# Tuning a nanobody against a periplasmic alpha-amylase

The target is a periplasmic alpha-amylase from Bacteroidota, possibly just one domain of it.

Target sequence: MARPLVIENTVGDATLRSFMNWNDYENNTETQSILKHWQKLGRFRANHPAIGAGVHNMILETPYLFTRSFEKGDFKDVVMVGLNYPEGEKTIDVSGVFSNGAKIRDAYSGVLSEVINDEISIKSSDSVLLLEQI

Starting nanobody (both chains are numbered sequentially): QVQLVESGGGLVQAGGSLRLSCAASGRSSIISNIGWFRQAPGKERDIVAAIISFRNKTYYADSVKGRFTISRDNAKNTVYLQMNSLKPEDTAVYYCNAISYDLDSDTILQSWGQGTQVTVSS

Computed backbone of the complex, before any changes:
Amino acid sequence: MARPLVIENTVGDATLRSFMNWNDYENNTETQSILKHWQKLGRFRANHPAIGAGVHNMILETPYLFTRSFEKGDFKDVVMVGLNYPEGEKTIDVSGVFSNGAKIRDAYSGVLSEVINDEISIKSSDSVLLLEQI
Amino acid sequence: QVQLVESGGGLVQAGGSLRLSCAASGRSSIISNIGWFRQAPGKERDIVAAIISFRNKTYYADSVKGRFTISRDNAKNTVYLQMNSLKPEDTAVYYCNAISYDLDSDTILQSWGQGTQVTVSS
Repeated sequence: MARPLVIENTVGDATLRSFMNWNDYENNTETQSILKHWQKLGRFRANHPAIGAGVHNMILETPYLFTRSFEKGDFKDVVMVGLNYPEGEKTIDVSGVFSNGAKIRDAYSGVLSEVINDEISIKSSDSVLLLEQI
Repeated sequence: QVQLVESGGGLVQAGGSLRLSCAASGRSSIISNIGWFRQAPGKERDIVAAIISFRNKTYYADSVKGRFTISRDNAKNTVYLQMNSLKPEDTAVYYCNAISYDLDSDTILQSWGQGTQVTVSS
């Protein structure tokens, strides 16, 4: 059985060299895109204790949509993560997570939306959603 | 962590077809890349085809372009390699591989499947 290669979440030269054979497959001009991808994921985690310390709750299997929520004292943090979404306009049911009228940002694409009738709409070319209330 | 389970290998005559499957599982991991590598006897493990999941793009090695097609069934969280017009030089153990970001550990991980043998007879 193949052993997974564990690489620390440090975006830099060492991490890049560990995945150079993948970069050769993606063309050298795309090396920055995978680093930016990992940087977005790491920054979102660093900004949200819900990611690293929160409770996981799956909303949908396909596309994969889940929440992470964290509470400690009066502090509350809740985010939604979406994976494997098709490009273009994405409509996400946020009922029970974000209230109508809440301003939501997709931290992956930078696109902003507002909750209307328990839904948000994010138009982006990405397959990943990192949803946070702002 | 991502766990990968391969299937679909076997013996086939030159010119034939096979379809390999790689079922992925893991609730806290975000797959960045997933694809197929192969290793012929006495050779290094080489990439065959991959999906760059965060960009919805595919890659193919020059030796398989036009003959192999990688695809993904999101409902089953499964990646397929359709191999057509097989040649004896395609004989190898085929491995599924994924690069993922693990939300729980804040770690980038590489996971391999167990491998599936493809043998193409002339």

Every structure and outcome here is an unverified prediction, computed rather than measured.

## 1. Position 106

Problem: True or false: D to G at position 106 weakens the nanobody's predicted binding.

Solution: False, predicted binding strengthens, and this mutant becomes the baseline. D106 in CDR3 packs against the target's R45 and forms a salt bridge with it, while glycine only grazes it. Lost contacts don't explain a gain, but glycine's flexibility may help the loop settle.

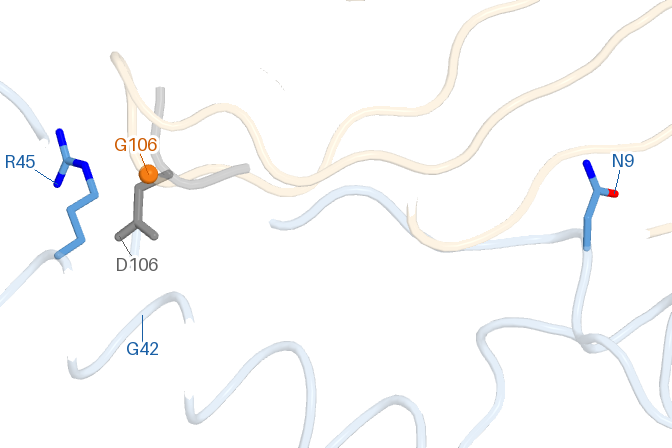
D to G at position 106 near target G42 and R45, with the old side chain in gray, the new in orange and target residues in blue. The close-ups each come from a single predicted structure, whose polar contacts are dashed; some don't hold up in repeat predictions, and the text doesn't count them.

## 2. Position 101

Problem: I'm planning to introduce Y to H at position 101. What happens to binding?

Solution: Predicted binding decreases, so Y101 stays. This CDR3 tyrosine lies against the target's helical L41, G42 and R45. Histidine keeps only L41, and the nanobody shifts. The smaller, more polar ring probably covers this surface less well.

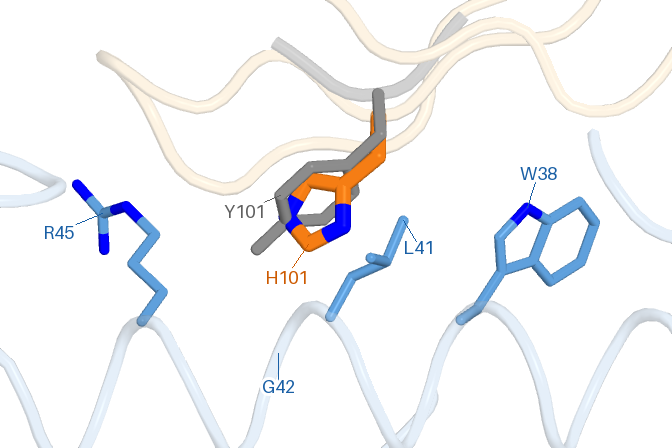
Y to H at position 101, with target W38, L41, G42 and R45.

## 3. Positions 32, 33 and 104

Problem: Is binding enhanced by combining S to R at position 32, N to L at position 33 and D to N at position 104?

Solution: No, predicted binding is greatly diminished, and the baseline stands. In the baseline, CDR1's S32 hydrogen-bonds to target H37 and W38, N33 brushes target I34, and CDR3's D104 forms a salt bridge with target R68. The mutant cannot be placed reliably. Crowding at 32 or the lost charge at 104 could be responsible.

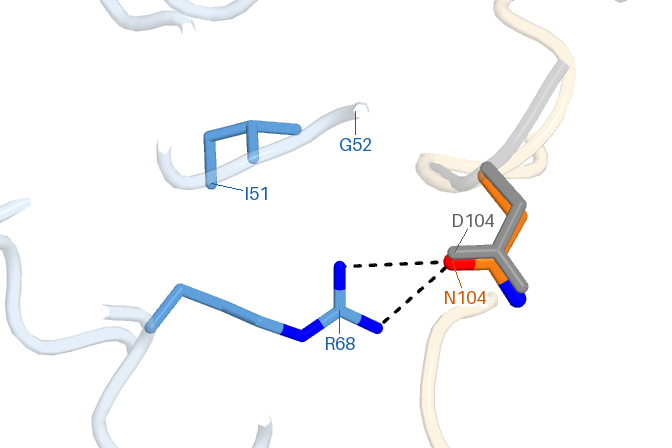
D to N at position 104, with target I51, G52 and R68.

## 4. Positions 101, 106 and 110

Problem: Give me a call on Y to F at position 101, G to D at position 106 and Q to E at position 110: keep, cut or indifferent?

Solution: Cut; predicted binding worsens sharply. F101 retains tyrosine's packing partners, D106 forms salt bridges with target R3 and R45, and E110 trades faint contacts around target L5 for faint ones around T15. These contacts don't explain the drop, though the mutant does undo the helpful glycine.

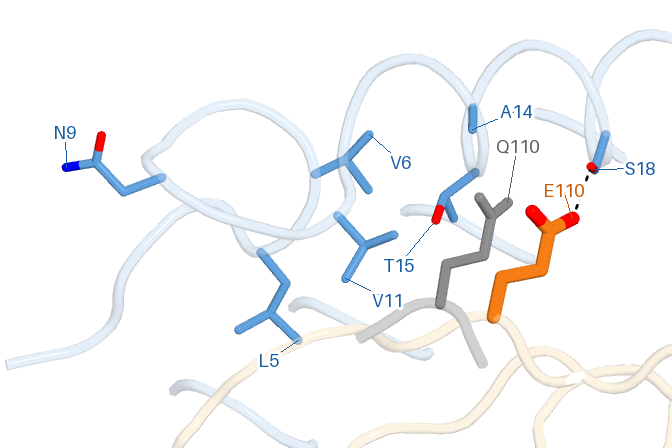
Q to E at position 110, with target L5, V6, A14, T15 and S18.

## 5. Position 106

Problem: What is your best estimate: does G to L at position 106 strengthen, weaken or preserve binding?

Solution: It weakens it greatly, by this estimate, so glycine stays. G106 sits lightly beside target R45, whereas leucine leaves no dependable binding arrangement. Since aspartate also trails glycine, the loop may need flexibility or free space here.

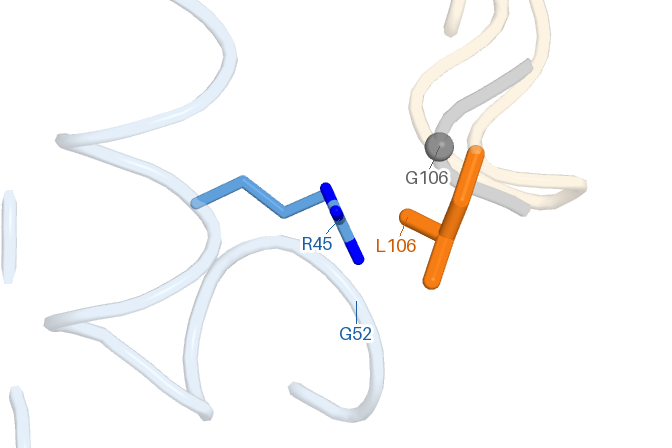
G to L at position 106, with target R45 and G52.

## 6. Positions 32, 105 and 106

Problem: Would S to L at position 32, S to D at position 105 and G to L at position 106 hurt the nanobody's grip?

Solution: Yes, predicted binding falls steeply, and the mutant is dropped. Its placement is too uncertain to read contacts. Leucine cannot make S32's side-chain hydrogen bonds, while S105 only skims target R45 in the baseline. L106 is damaging alone, so the other two mutations can't be judged.

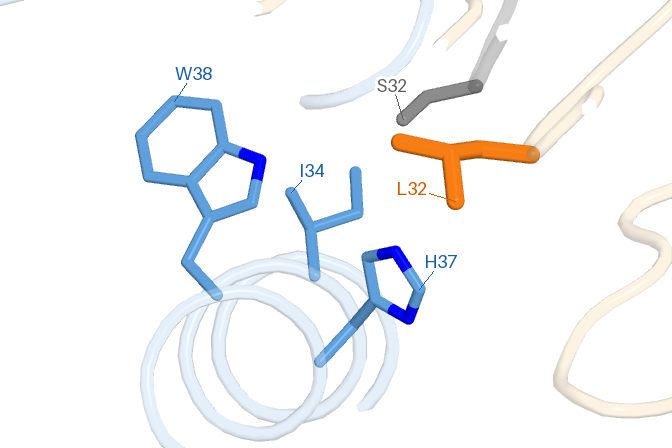
S to L at position 32, with target I34, H37 and W38.

## 7. Positions 52, 104 and 108

Problem: True or false: combining I to V at position 52, D to F at position 104 and I to F at position 108 weakens predicted binding.

Solution: True, it becomes much weaker, and the baseline holds. F104 packs against target H56, F66 and R68 but gives up the R68 salt bridge. F108 adds target V11 to its W38 contact, and CDR2's V52, like isoleucine, only grazes target E30. The nanobody shifts, losing the salt bridge from its K57 to E30. The new packing apparently doesn't repay these losses.

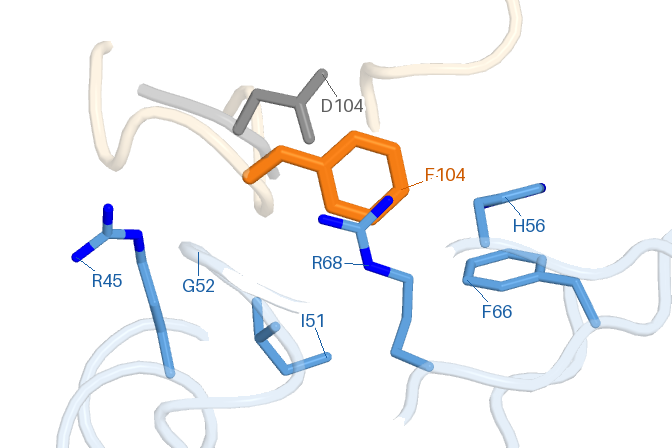
D to F at position 104, with target R45, H56, F66 and R68.

## 8. Positions 28, 107 and 110

Problem: I'm planning S to D at position 28, T to L at position 107 and Q to E at position 110. What happens to binding?

Solution: Predicted binding increases, and all three join the baseline. D28 and L107 make only light contacts. Where Q110 barely meets the target, E110 forms a salt bridge and a backbone hydrogen bond with target R3. The nanobody shifts, and its I108 pairs backbones with target L5. This strand-like pairing may explain the gain, though no single mutation can take the credit.

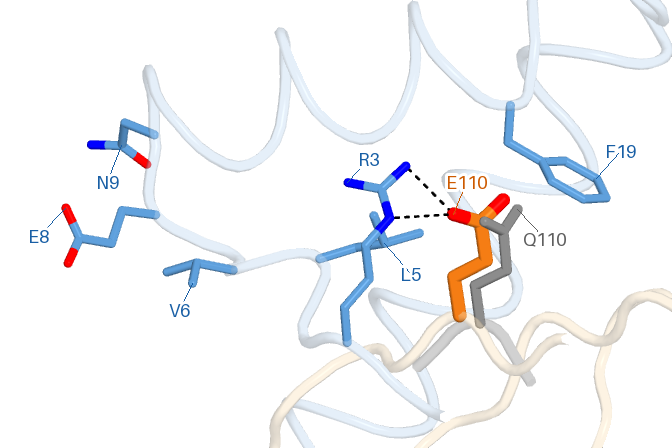
Q to E at position 110, with target R3, L5, V6 and E8.

## 9. Position 101

Problem: Is binding enhanced by Y to F at position 101?

Solution: No, predicted binding is diminished, so tyrosine remains. Phenylalanine keeps the packing against target L41 and R45 and adds G42, so contacts don't account for the loss. With histidine also worse, the site seems to prefer a full-sized ring with a hydroxyl.

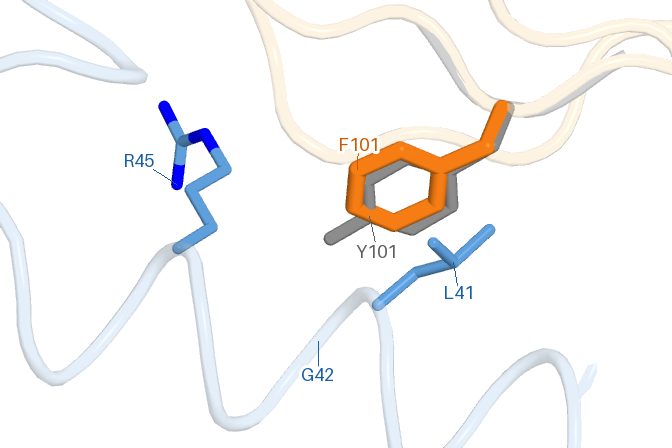
Y to F at position 101, with target L41, G42 and R45.

## 10. Positions 50, 54 and 101

Problem: Keep, cut or indifferent: A to G at position 50, F to W at position 54 and Y to K at position 101?

Solution: Cut; predicted binding is far worse, with no trustworthy complex. In the baseline, CDR2's A50 touches target W22, and F54 rests on target S33, I34 and H37. Glycine removes a methyl, tryptophan may crowd the helix, and lysine puts positive charge near target R45. Any of these could contribute.

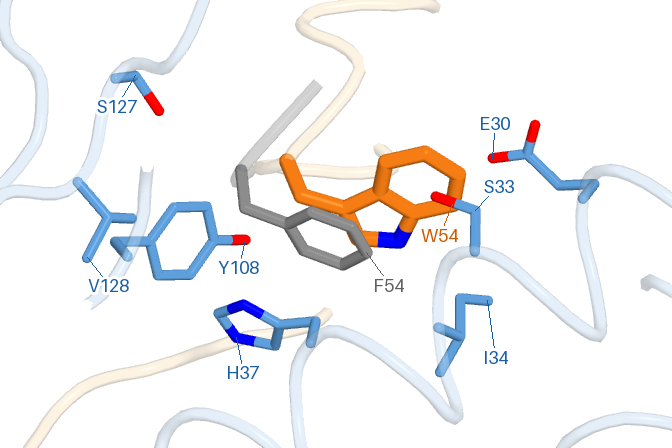
F to W at position 54, overlaid on the baseline's pose, with target S33, I34, H37 and S127.

## 11. Positions 27, 57 and 99

Problem: Do R to Y at position 27, K to N at position 57 and I to D at position 99 together strengthen, weaken or preserve binding?

Solution: They weaken it, by this estimate, and none is kept. Y27 still contacts target E61 and Y64, and N57 gains a hydrogen bond to target E30. But CDR3's I99 packs against target L5, F19 and W38, while aspartate reaches only L16. The backbone pairing with target R3 and L5 also disappears. A charge probably suits this greasy patch poorly.

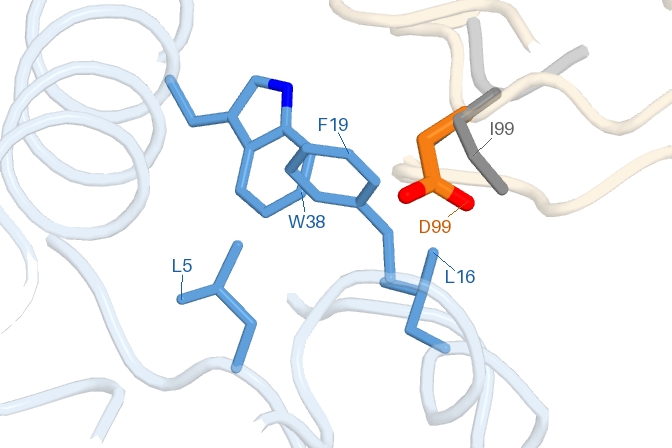
I to D at position 99, with target L5, L16, F19 and W38.

## 12. Position 32

Problem: Would S to V at position 32 hurt the nanobody's grip?

Solution: Yes, predicted binding weakens greatly, so serine stays. Valine packs against target H37 and W38 but cannot replace serine's hydrogen bonds to them. Backbone hydrogen bonds to target Y64 and S127 vanish too. A small hydroxyl side chain seems important, consistent with the poorly scoring mutants carrying R32 or L32.

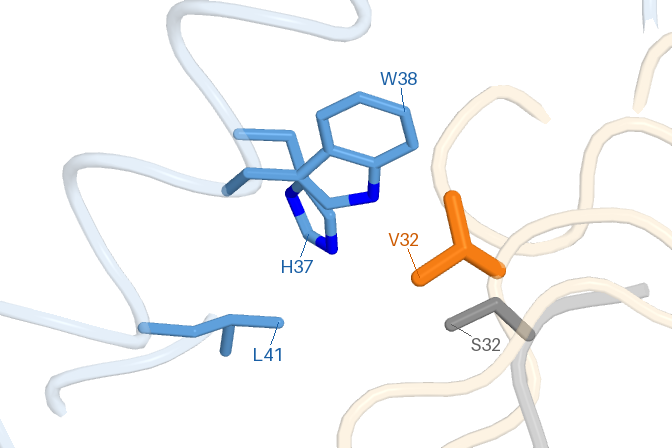
S to V at position 32, with target H37, W38 and L41.

## 13. Positions 27, 99 and 111

Problem: True or false: combining R to F at position 27, I to F at position 99 and S to L at position 111 weakens predicted binding.

Solution: True, it becomes weaker, and the baseline is unchanged. F27 loses arginine's hydrogen bonds to target E61 and Y64. F99 keeps target F19 and W38 but loses L5, while L111 touches target A2 as serine does. Losses at either 27 or 99 could explain the result.

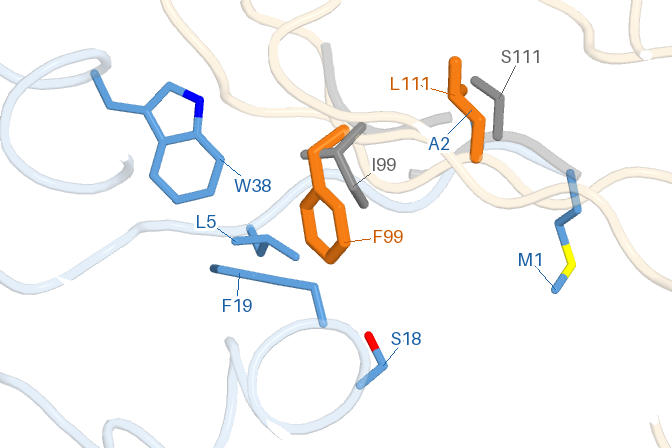
I to F at position 99 and S to L at position 111, with target A2, L5, F19 and W38.

## 14. Positions 33, 53 and 105

Problem: I'm planning N to I at position 33, S to V at position 53 and S to T at position 105. What happens to binding?

Solution: Predicted binding increases, making this the baseline. N33 packs against target F19, and isoleucine adds target I34. The framework's I47 also gains target S18 and F19. V53 and T105 stay peripheral, like the serines they replace. Fuller hydrophobic packing is a plausible cause, although the mutations aren't tested separately.

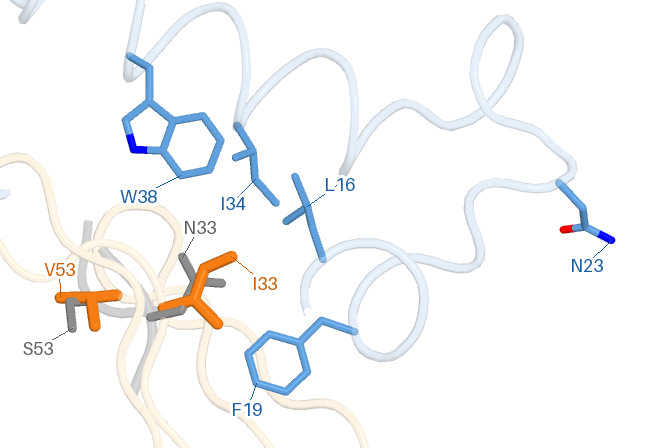
N to I at position 33 and S to V at position 53, with target L16, F19, I34 and W38.

## 15. Positions 27, 33 and 54

Problem: Is binding enhanced by R to D at position 27, I to M at position 33 and F to L at position 54?

Solution: No, predicted binding is greatly diminished, and the mutant is discarded. M33 keeps isoleucine's partners, but D27 loses target Y64. L54 retains target H37 and gains V128 while letting go of S33 and I34. The nanobody's R55 and K57 both lose their salt bridges to target E30, suggesting a loosened CDR2.

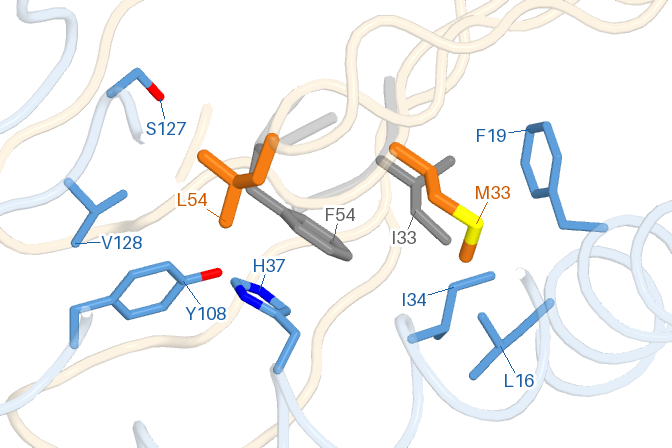
F to L at position 54 and I to M at position 33, with target F19, I34, H37 and V128.

## What the predictions favor

The best design is mutant 14, which carries the mutations from mutants 1 and 8 and is predicted to bind far better than the start.

Final sequence: QVQLVESGGGLVQAGGSLRLSCAASGRDSIISIIGWFRQAPGKERDIVAAIIVFRNKTYYADSVKGRFTISRDNAKNTVYLQMNSLKPEDTAVYYCNAISYDLDTGLILESWGQGTQVTVSS

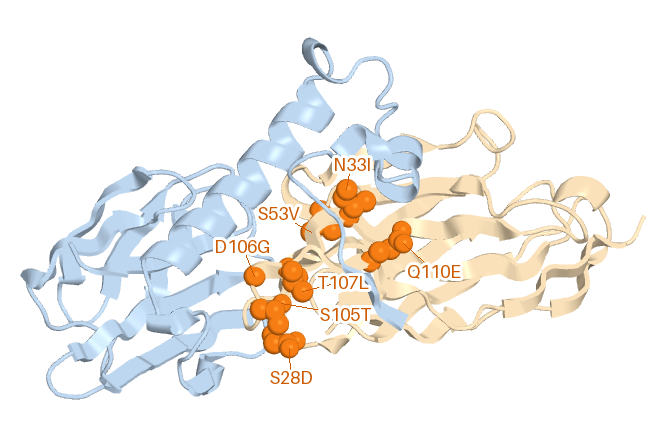
The final complex, with the target in pale blue, the nanobody in pale orange and side chains that differ from the start as orange spheres.

The predictions favor hydrophobic cover for the target's F19, I34 and W38, supplied by the nanobody's I33, I99 and I108, with F54 against target H37. The clearest single-position preferences are serine at 32 for hydrogen bonds to H37 and W38, tyrosine at 101 along L41 to R45, and glycine at 106.

Combined mutants suggest keeping arginine at 27 beside target Y64, an acid at 104 for target R68, basic residues at 55 and 57 for target E30, and the backbone pairing of I108 with target L5. Avoid greasy or bulky side chains at 32, aspartate or leucine at 106, and probably a charge at 99.